# Fitting an antibody Fv to a Flavobacterium BACON domain-containing protein

The site on this Flavobacterium BACON domain-containing protein mixes two kinds of chemistry. Its strands expose aromatic and aliphatic side chains, while amides and charged groups lie among them and in the adjoining loops. A binder must cover the nonpolar surface without leaving buried polar groups unpaired. All structures and binding effects described here come from computation, and none is measured.

Target sequence: MSKIRVYFTFLLIGFSIISCDRNEDGKADDDIKLSKKDIIMESSQSSYTVETRSTDYWLNEIFLDGKATDLSTINNLGKNWIVVHPEYQVERKEDGKKIVITMNKNNSNADRILMITLQHGNYFDGIRVTQKK

Starting antibody Fv: VH: EVQLQESGPSLVKPSQTLSLTCSVTGDFFIIDLYSWIRKFPGNKLEYMGYIDHKDDTDYHPSLKSRISITRDTSKNQYYLQLNSVTTEDTATYYCARYNITYWGQGTSVTVSS VL: DIVLTQSPATLSVTPGDSVSLSCRASQSVSFMFHWYQQKSHESPRLLIKYASIRLSGIPSRFSGSGSGTDFTLSINSVETEDFGMYFCQQMSSEVLTFGGGTKLEIK

Here is the predicted structure of the unmutated complex.
């Protein structure tokens, strides 16, 4: 695995790049850079915001307890959209920099698992929300 | 229904270029990736690379200097070109579509003098 | 590259037995992980996506579990049509990799 490090020094009169530290082929493996991937929520209604450093990705699929949500009514390639489901809401906002996940109250006798998969090229990443009973 | 069929030569001499075609029938997707995967004798699977709906490609680093994946959307065909083959390139070659969900039947290629 | 290590290499069983196939990743792949079946003279068939989600049409005797680095494919009460090769695959990097496979064969 290779890394490229670019240091920027800002002076009162200009900018400079200090160094690019490479001990690999210069490619990062995390094309989406989610701030959190495994989220535990209590049974009550609540929301959690996941941030991404990259915005060059799209929504692939959403599953609640293994059942896929129909996404045909949204532009999942867009950088701003909202998926509304009876049990949850997932919103992509701020031009793709944030994913806001809201879970409605869990009225079942089991933990609920929401999985959100994201894609850039052949690279996948995802968020798993476990909502306690 | 989506179907994929690989075609091309079954025998290629060392140092030559292997050229394969993937012919696709069935539903068209707005976002689509076509991948080439090969299975060596001994059942090892190797991902080779992809081409997407925007003609962006990415290749396995070990193959990057000698692989090319292209397409002709008017013919709904996808192509693999592997230059400078050796006997180590003997494998069954598959094309695959849509996050490697749909696979072709595979075509066996032997590299031998 | 992310290395996937499958074990055992071969699993010999009698129909009706329950079995578990293991796949271990060299680094975390979260749940970006699939299981395939390949029978003799056939193309690979996707069984389980994202570690635990069984595709439509796949018998309920198949199940997947795990996350991060350790993954298991379970087959409850193996049937004769289940014999063949099983491969794991990760897509947590642009370089997709497969495990070496587990051969499920009749004892």

Numbering runs sequentially along each chain rather than following an antibody scheme. Heavy-chain and light-chain residues belong to the binder.

## Heavy-chain Y34W, H53Q and I100F with light-chain M32F

Light-chain M32, in CDR-L1, lies against target F124 and D125, while the three heavy-chain residues make no lasting contact. The combined change is predicted to hurt binding severely. The mutant has no reliable bound structure, so the loss cannot be traced to one mutation, and the starting design is kept.

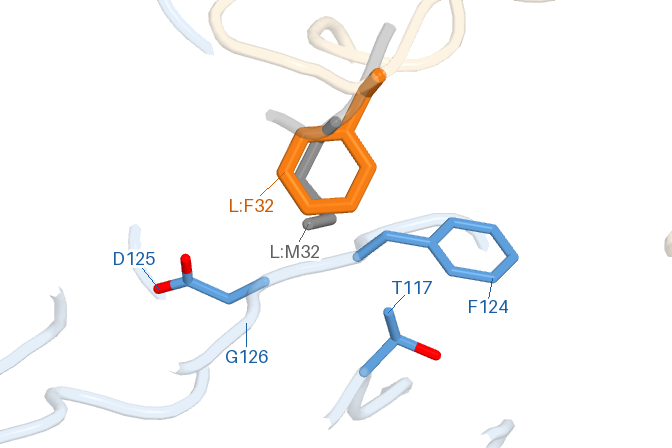
Light-chain M32F is shown near target F124 and D125, with the old side chain gray, the new one orange and target residues blue. Dashes in these pictures mark polar contacts in a single prediction; the description keeps to bonds found in a majority of the models.

## Light-chain M32F and M91V

M32 and M91, in CDR-L3, both touch target F124, and M91 also forms a backbone-to-backbone hydrogen bond with it. The binder bearing both mutations is predicted to engage the target far less tightly than the best design so far. Its placement is uncertain. Flexible methionines may fit around the target ring more easily than rigid phenylalanine and branched valine.

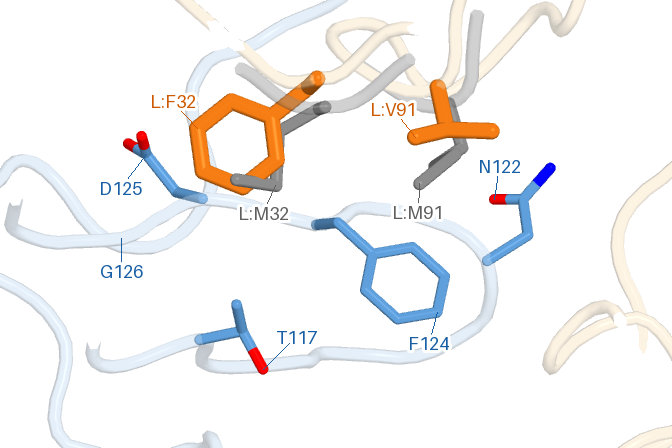
Light-chain M32F and M91V are shown with target T117, N122 and F124.

## Light-chain Y50R and E94M

Y50, in CDR-L2, hydrogen-bonds to target N60 and rests on F63 and T117. E94, in CDR-L3, hydrogen-bonds to the backbone of target N122. The mutations render the binder much less potent in the prediction, and no clear binding mode emerges. Arginine plausibly imitates the tyrosine ring poorly, and methionine cannot reproduce the glutamate's hydrogen bonding.

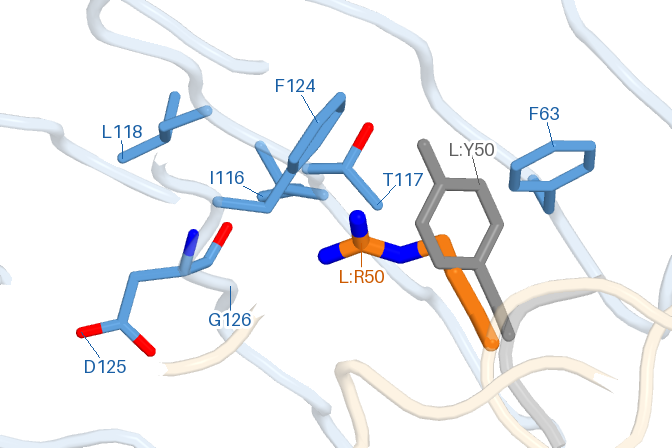
Light-chain Y50R is overlaid on the earlier pose near target F63 and T117.

## Light-chain M32V and I53R

Consider shortening M32, beside target F124 and D125, and replacing CDR-L2 residue I53, which covers target F63, G66 and M115. Predicted affinity is sharply lowered, and the complex is poorly defined. Valine may fall short of the target, while arginine brings charge to a nonpolar patch.

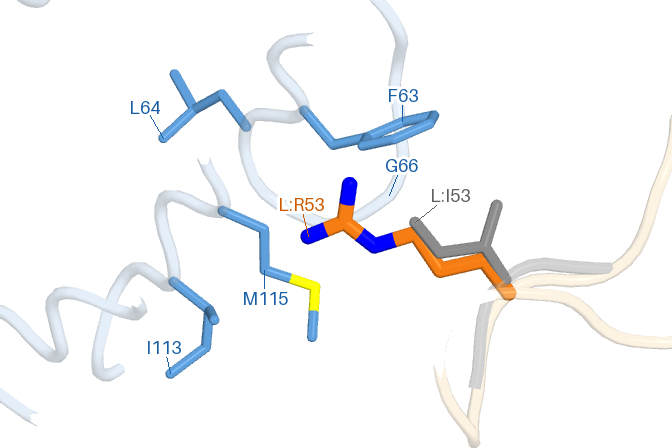
Light-chain I53R is overlaid on the earlier pose near target F63, G66 and M115.

## Heavy-chain S35I with light-chain F31G, M32F and L96G

Light-chain F31 spans target M115, G126, I127 and R128, and M32 meets F124 and D125. Light-chain L96 touches target N122, which heavy-chain S35 only grazes. This mutant is predicted to perform far worse than the best design so far. No dependable pose results, possibly because the glycines strip away contact surface and loosen their loops.

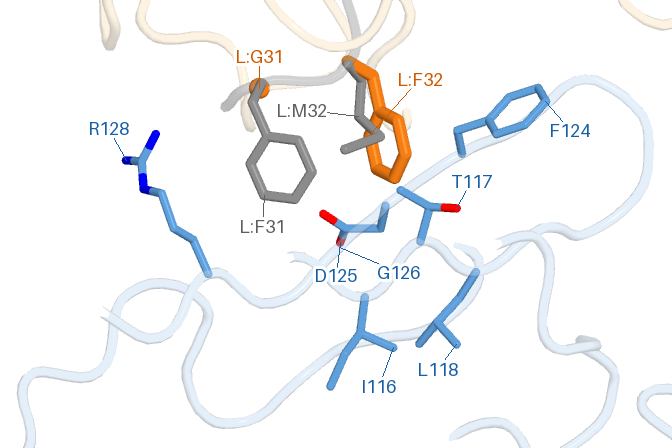
Light-chain M32F and F31G are overlaid on the earlier pose near target F124, G126 and R128.

## Heavy-chain I31V and S35G with light-chain F31I and L96S

Heavy-chain I31, in CDR-H1, sits against target W58 and L77. Light-chain F31 covers target M115 and G126 to R128, while light-chain L96 and, marginally, heavy-chain S35 meet N122. When these mutations are introduced, predicted binding is greatly weakened and the pose is unresolved. Every replacement is smaller, which suggests a cumulative loss of packing.

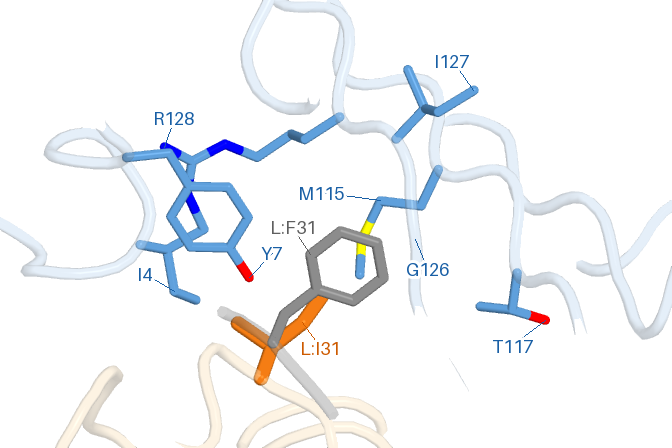
Light-chain F31I is shown with target M115, G126, I127 and R128.

## Heavy-chain H53Q with light-chain F31K, F33L and E94K

Light-chain F31 lies across target M115 and G126 to R128, and E94 bonds to the N122 backbone. The other two positions have no persistent contact. The change is predicted to hurt binding badly, leaving no trustworthy complex. Lysine in place of F31 would put positive charge beside target R128, although that effect is not isolated.

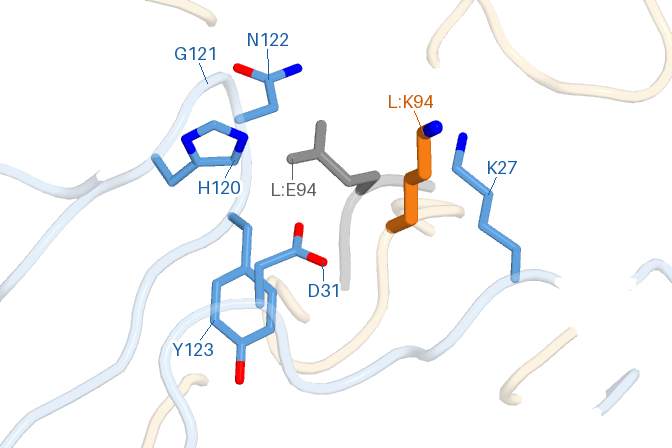
Light-chain E94K is overlaid on the earlier pose near target D31, N122 and Y123.

## Light-chain S92W and E94L

S92, in CDR-L3, brushes target Y123 and F124, and E94 bonds to the N122 backbone. The binder bearing these mutations is expected to engage the target much less tightly than the best design so far. Its orientation is undetermined. Tryptophan may crowd the loop, and leucine offers no polar side chain.

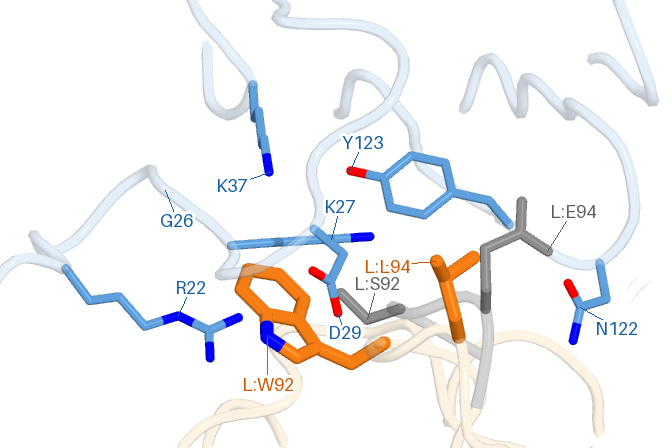
Light-chain E94L and S92W are shown with target K27, N122 and Y123.

## Heavy-chain N99E with light-chain Y50L

Heavy-chain N99, in CDR-H3, contacts target F124, while light-chain Y50 bonds to N60 and covers F63 and T117. The pair renders the binder far less potent in the model.

The pose shifts. Light-chain L50 still touches target F63 and T117 but loses the hydrogen bond. Heavy-chain E99 keeps the F124 contact and bonds to N60, but it sits close to target E61. Repulsion between these carboxylates and loss of the tyrosine are both plausible costs.

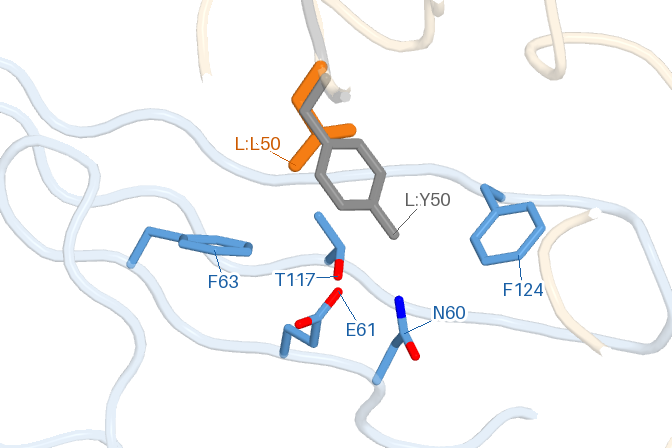
Light-chain Y50L is shown with target N60, F63 and T117.

## Heavy-chain I31M and N99F with light-chain M91Y and E94Q

Consider mutations across both chains. Heavy-chain I31 touches target W58 and L77, heavy-chain N99 and light-chain M91 meet F124, and light-chain E94 bonds to the N122 backbone. Computed affinity is greatly lowered, with no settled binding mode. Two new aromatic rings may overfill the space around target F124.

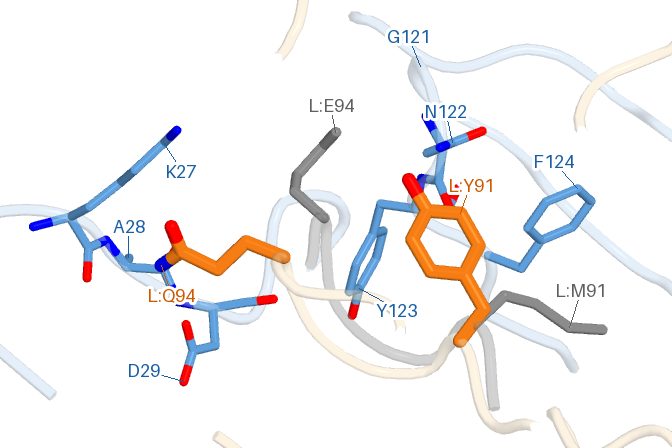
Light-chain E94Q and M91Y are overlaid on the earlier pose near target N122, Y123 and F124.

## Heavy-chain N99Q with light-chain I53V, S93I and E94D

Heavy-chain N99 meets target F124, and light-chain I53 covers F63, G66 and M115. Light-chain S93 skims target N122 and Y123, beside the bond from E94 to the N122 backbone. This mutant is predicted to perform much worse than the best design so far.

In a shifted pose, heavy-chain Q99 bonds to target N60 but leaves F124. Light-chain V53 reaches only F63, I93 makes no stable contact, and D94 merely grazes A28 and Y123. The new bond apparently cannot offset these scattered losses.

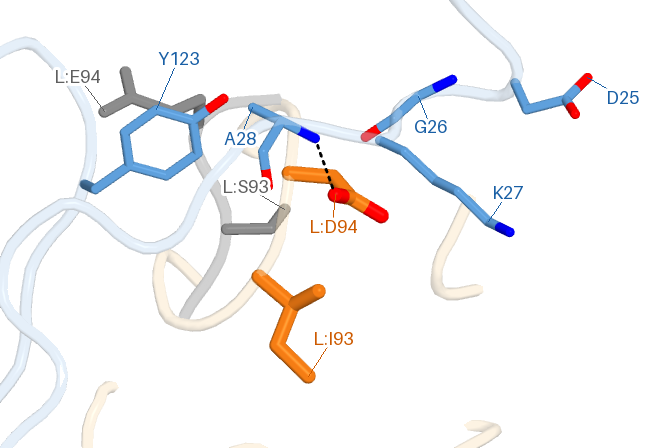
Light-chain E94D and S93I are shown near target A28 and Y123, with the old binder overlaid on the new pose.

## Heavy-chain I31L with light-chain F31H, Y50L and S92L

Heavy-chain I31 contacts target W58 and L77. Light-chain F31 covers target M115 and G126 to R128, Y50 meets N60, F63 and T117, and S92 lightly touches Y123 and F124. With these mutations, modelled binding is severely weakened and the complex is ill defined. Altering both light-chain rings probably disturbs their broad fit to the strands.

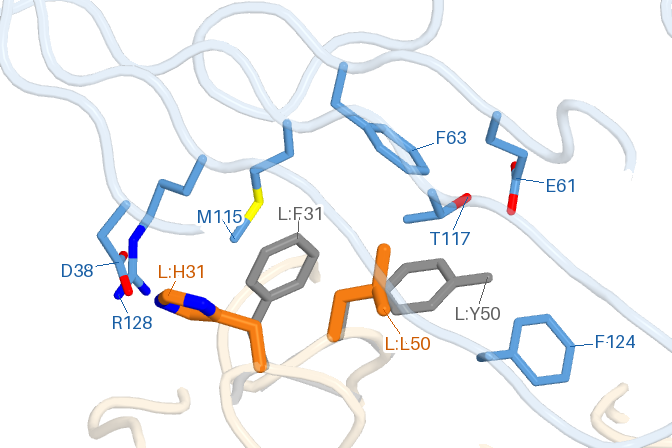
Light-chain Y50L and F31H are overlaid on the earlier pose near target F63, M115 and R128.

## Heavy-chain I31S and Y50R with light-chain Y50N and S93R

Heavy-chain I31 meets target W58 and L77, and heavy-chain Y50, in CDR-H2, meets G121 and N122. Light-chain Y50 contacts target N60, F63 and T117, while S93 skims N122 and Y123. The change is predicted to hurt binding heavily, and no credible pose is found. Exchanging an isoleucine and both tyrosines for more polar residues likely sacrifices nonpolar contact.

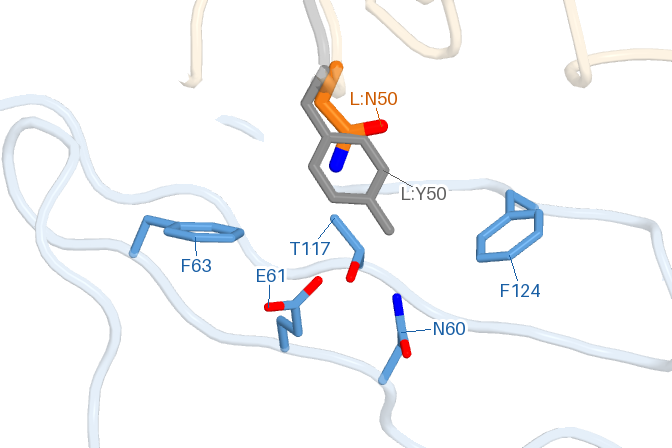
Light-chain Y50N is overlaid on the earlier pose near target N60, F63 and T117.

## Heavy-chain L33Q and Y98L with light-chain E94K and L96H

Heavy-chain L33, in CDR-H1, rests on target G121 and N122, and Y98, in CDR-H3, grazes N60. Light-chain E94 bonds to the target N122 backbone, and L96 leans on that residue. The binder bearing these mutations is predicted to engage the target more tightly than the best design so far, and all four are carried forward.

The pose shifts. Light-chain H96 hydrogen-bonds to both the side chain and backbone of target N122 and touches F124. Light-chain K94 forms a salt bridge with target D31, contacts Y123 and bonds to N122 through its own backbone. Heavy-chain Q33 bonds to target Q119 and the G121 backbone, heavy-chain Y50 gains a bond to the N122 backbone, and L98 has no lasting contact.

Better pairing of this loop's polar groups probably explains the gain. No single mutation earns the credit, and E94K also appears in an earlier mutant with much weaker predicted binding.

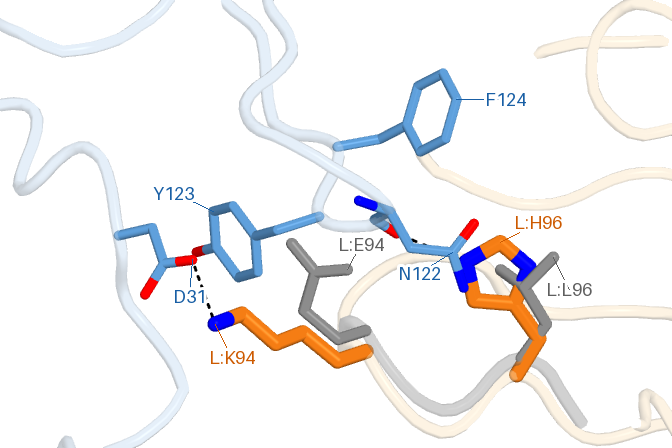
Light-chain E94K and L96H are shown near target D31, N122 and F124, with the old binder overlaid on the new pose.

## Heavy-chain Q33V and L98V

Q33 bonds to target Q119 and the G121 backbone, while L98 has no stable target contact. The pair renders the binder more potent in the prediction, and both valines are kept.

V33 lies against target G121, and V98 now touches F124. The glutamine's hydrogen bonds disappear, as does the bond from heavy-chain Y50 to the target N122 backbone. Compact nonpolar contact may be worth more here than polar bonds that must compete with water.

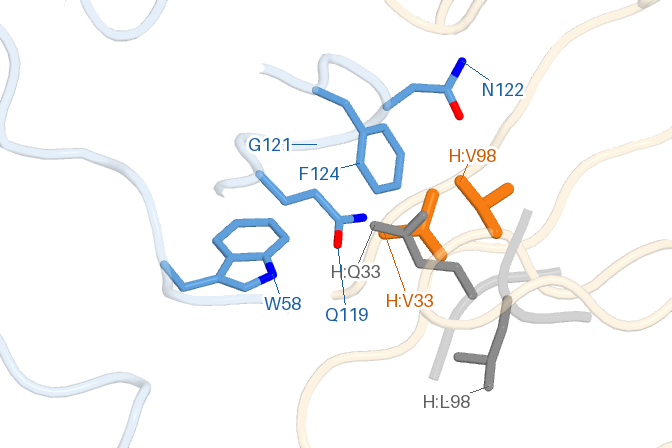
Heavy-chain Q33V and L98V are shown with target Q119, G121 and F124.

## Light-chain I53T and H96N

Consider replacing I53, which covers target F63, G66 and M115, and H96, which bonds to N122 and touches F124. Relative to the best design so far, predicted affinity is steeply lowered, and neither mutation is retained.

T53 reaches only target F63, as valine does at this position. N96 still bonds to target N122 but loses the backbone bond and the ring's contacts with N122 and F124. Both replacements appear too small to cover their patches.

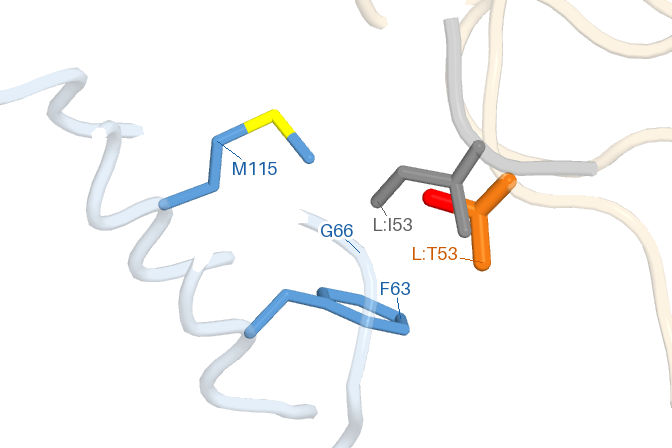
Light-chain I53T is shown with target F63, G66 and M115.

## Heavy-chain N99D with light-chain M32F

Heavy-chain N99 now makes a backbone hydrogen bond to target N60, and light-chain M32 touches F124 and D125. This mutant is predicted to perform worse than the best design so far and is set aside.

Heavy-chain D99 only grazes target N60, E61 and Q119. Light-chain F32 extends its contact to T117 and G126, Y50 gains a bond to E61 and contact with M115, and K94 touches Y123. However, light-chain M91 loses its backbone bond to target F124, H96 leaves F124, and K49 leaves F63. The larger ring may displace its neighbours, and an acid near target E61 may again be unfavorable.

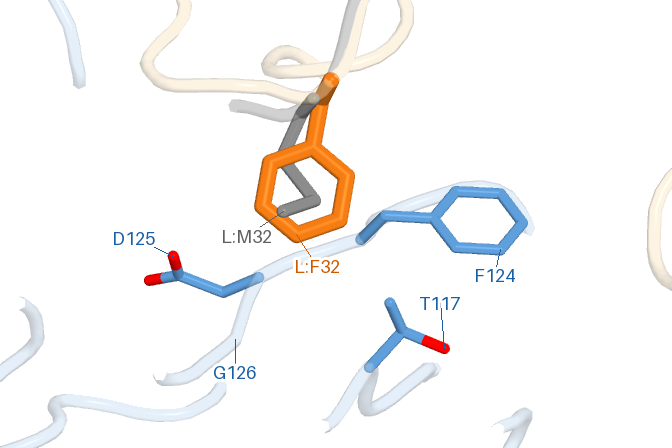
Light-chain M32F is shown with target T117, F124, D125 and G126.

## The resulting design

The best design overall carries heavy-chain L33V and Y98V with light-chain E94K and L96H. It is predicted to bind far better than the starting design, and its modelled interface is well defined.

Final sequence: VH: EVQLQESGPSLVKPSQTLSLTCSVTGDFFIIDVYSWIRKFPGNKLEYMGYIDHKDDTDYHPSLKSRISITRDTSKNQYYLQLNSVTTEDTATYYCARVNITYWGQGTSVTVSS VL: DIVLTQSPATLSVTPGDSVSLSCRASQSVSFMFHWYQQKSHESPRLLIKYASIRLSGIPSRFSGSGSGTDFTLSINSVETEDFGMYFCQQMSSKVHTFGGGTKLEIK

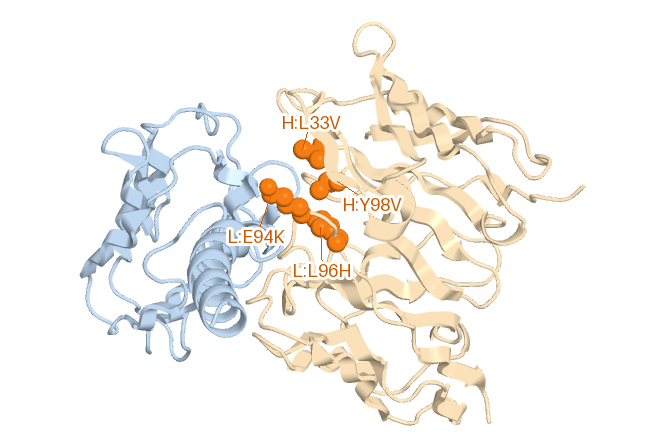
The final complex shows the target in pale blue and the binder in pale orange, with side chains that differ from the start as orange spheres.

## What the predictions favor at this site

Because mutations are tested in groups, preferences at single positions remain inferences. Around target N122, the predictions favor hydrogen-bonding rings, supplied by light-chain H96 and heavy-chain Y47. Light-chain K94 contributes a backbone bond, although its salt bridge with target D31 does not persist in the final model. Compact valines at heavy-chain positions 33 and 98 suit target G121 and F124, while flexible light-chain M32 and M91 accommodate F124 and preserve the backbone bond to it.

Across the strands, the favored arrangement keeps light-chain F31 over target M115 and G126 to R128, Y50 at N60, F63 and T117, and I53 on F63, G66 and M115. Heavy-chain I31 covers target W58 and L77. Salt bridges from light-chain K49 to target E61 and from heavy-chain K54 to target D56 are present but untested by mutation.

The predictions discourage shrinking or charging the nonpolar anchors, adding large aromatics at light-chain positions 32, 91 and 92, and placing an acid at heavy-chain position 99 near target E61. They favor a close fit around target N122 and F124 over simply adding contacts.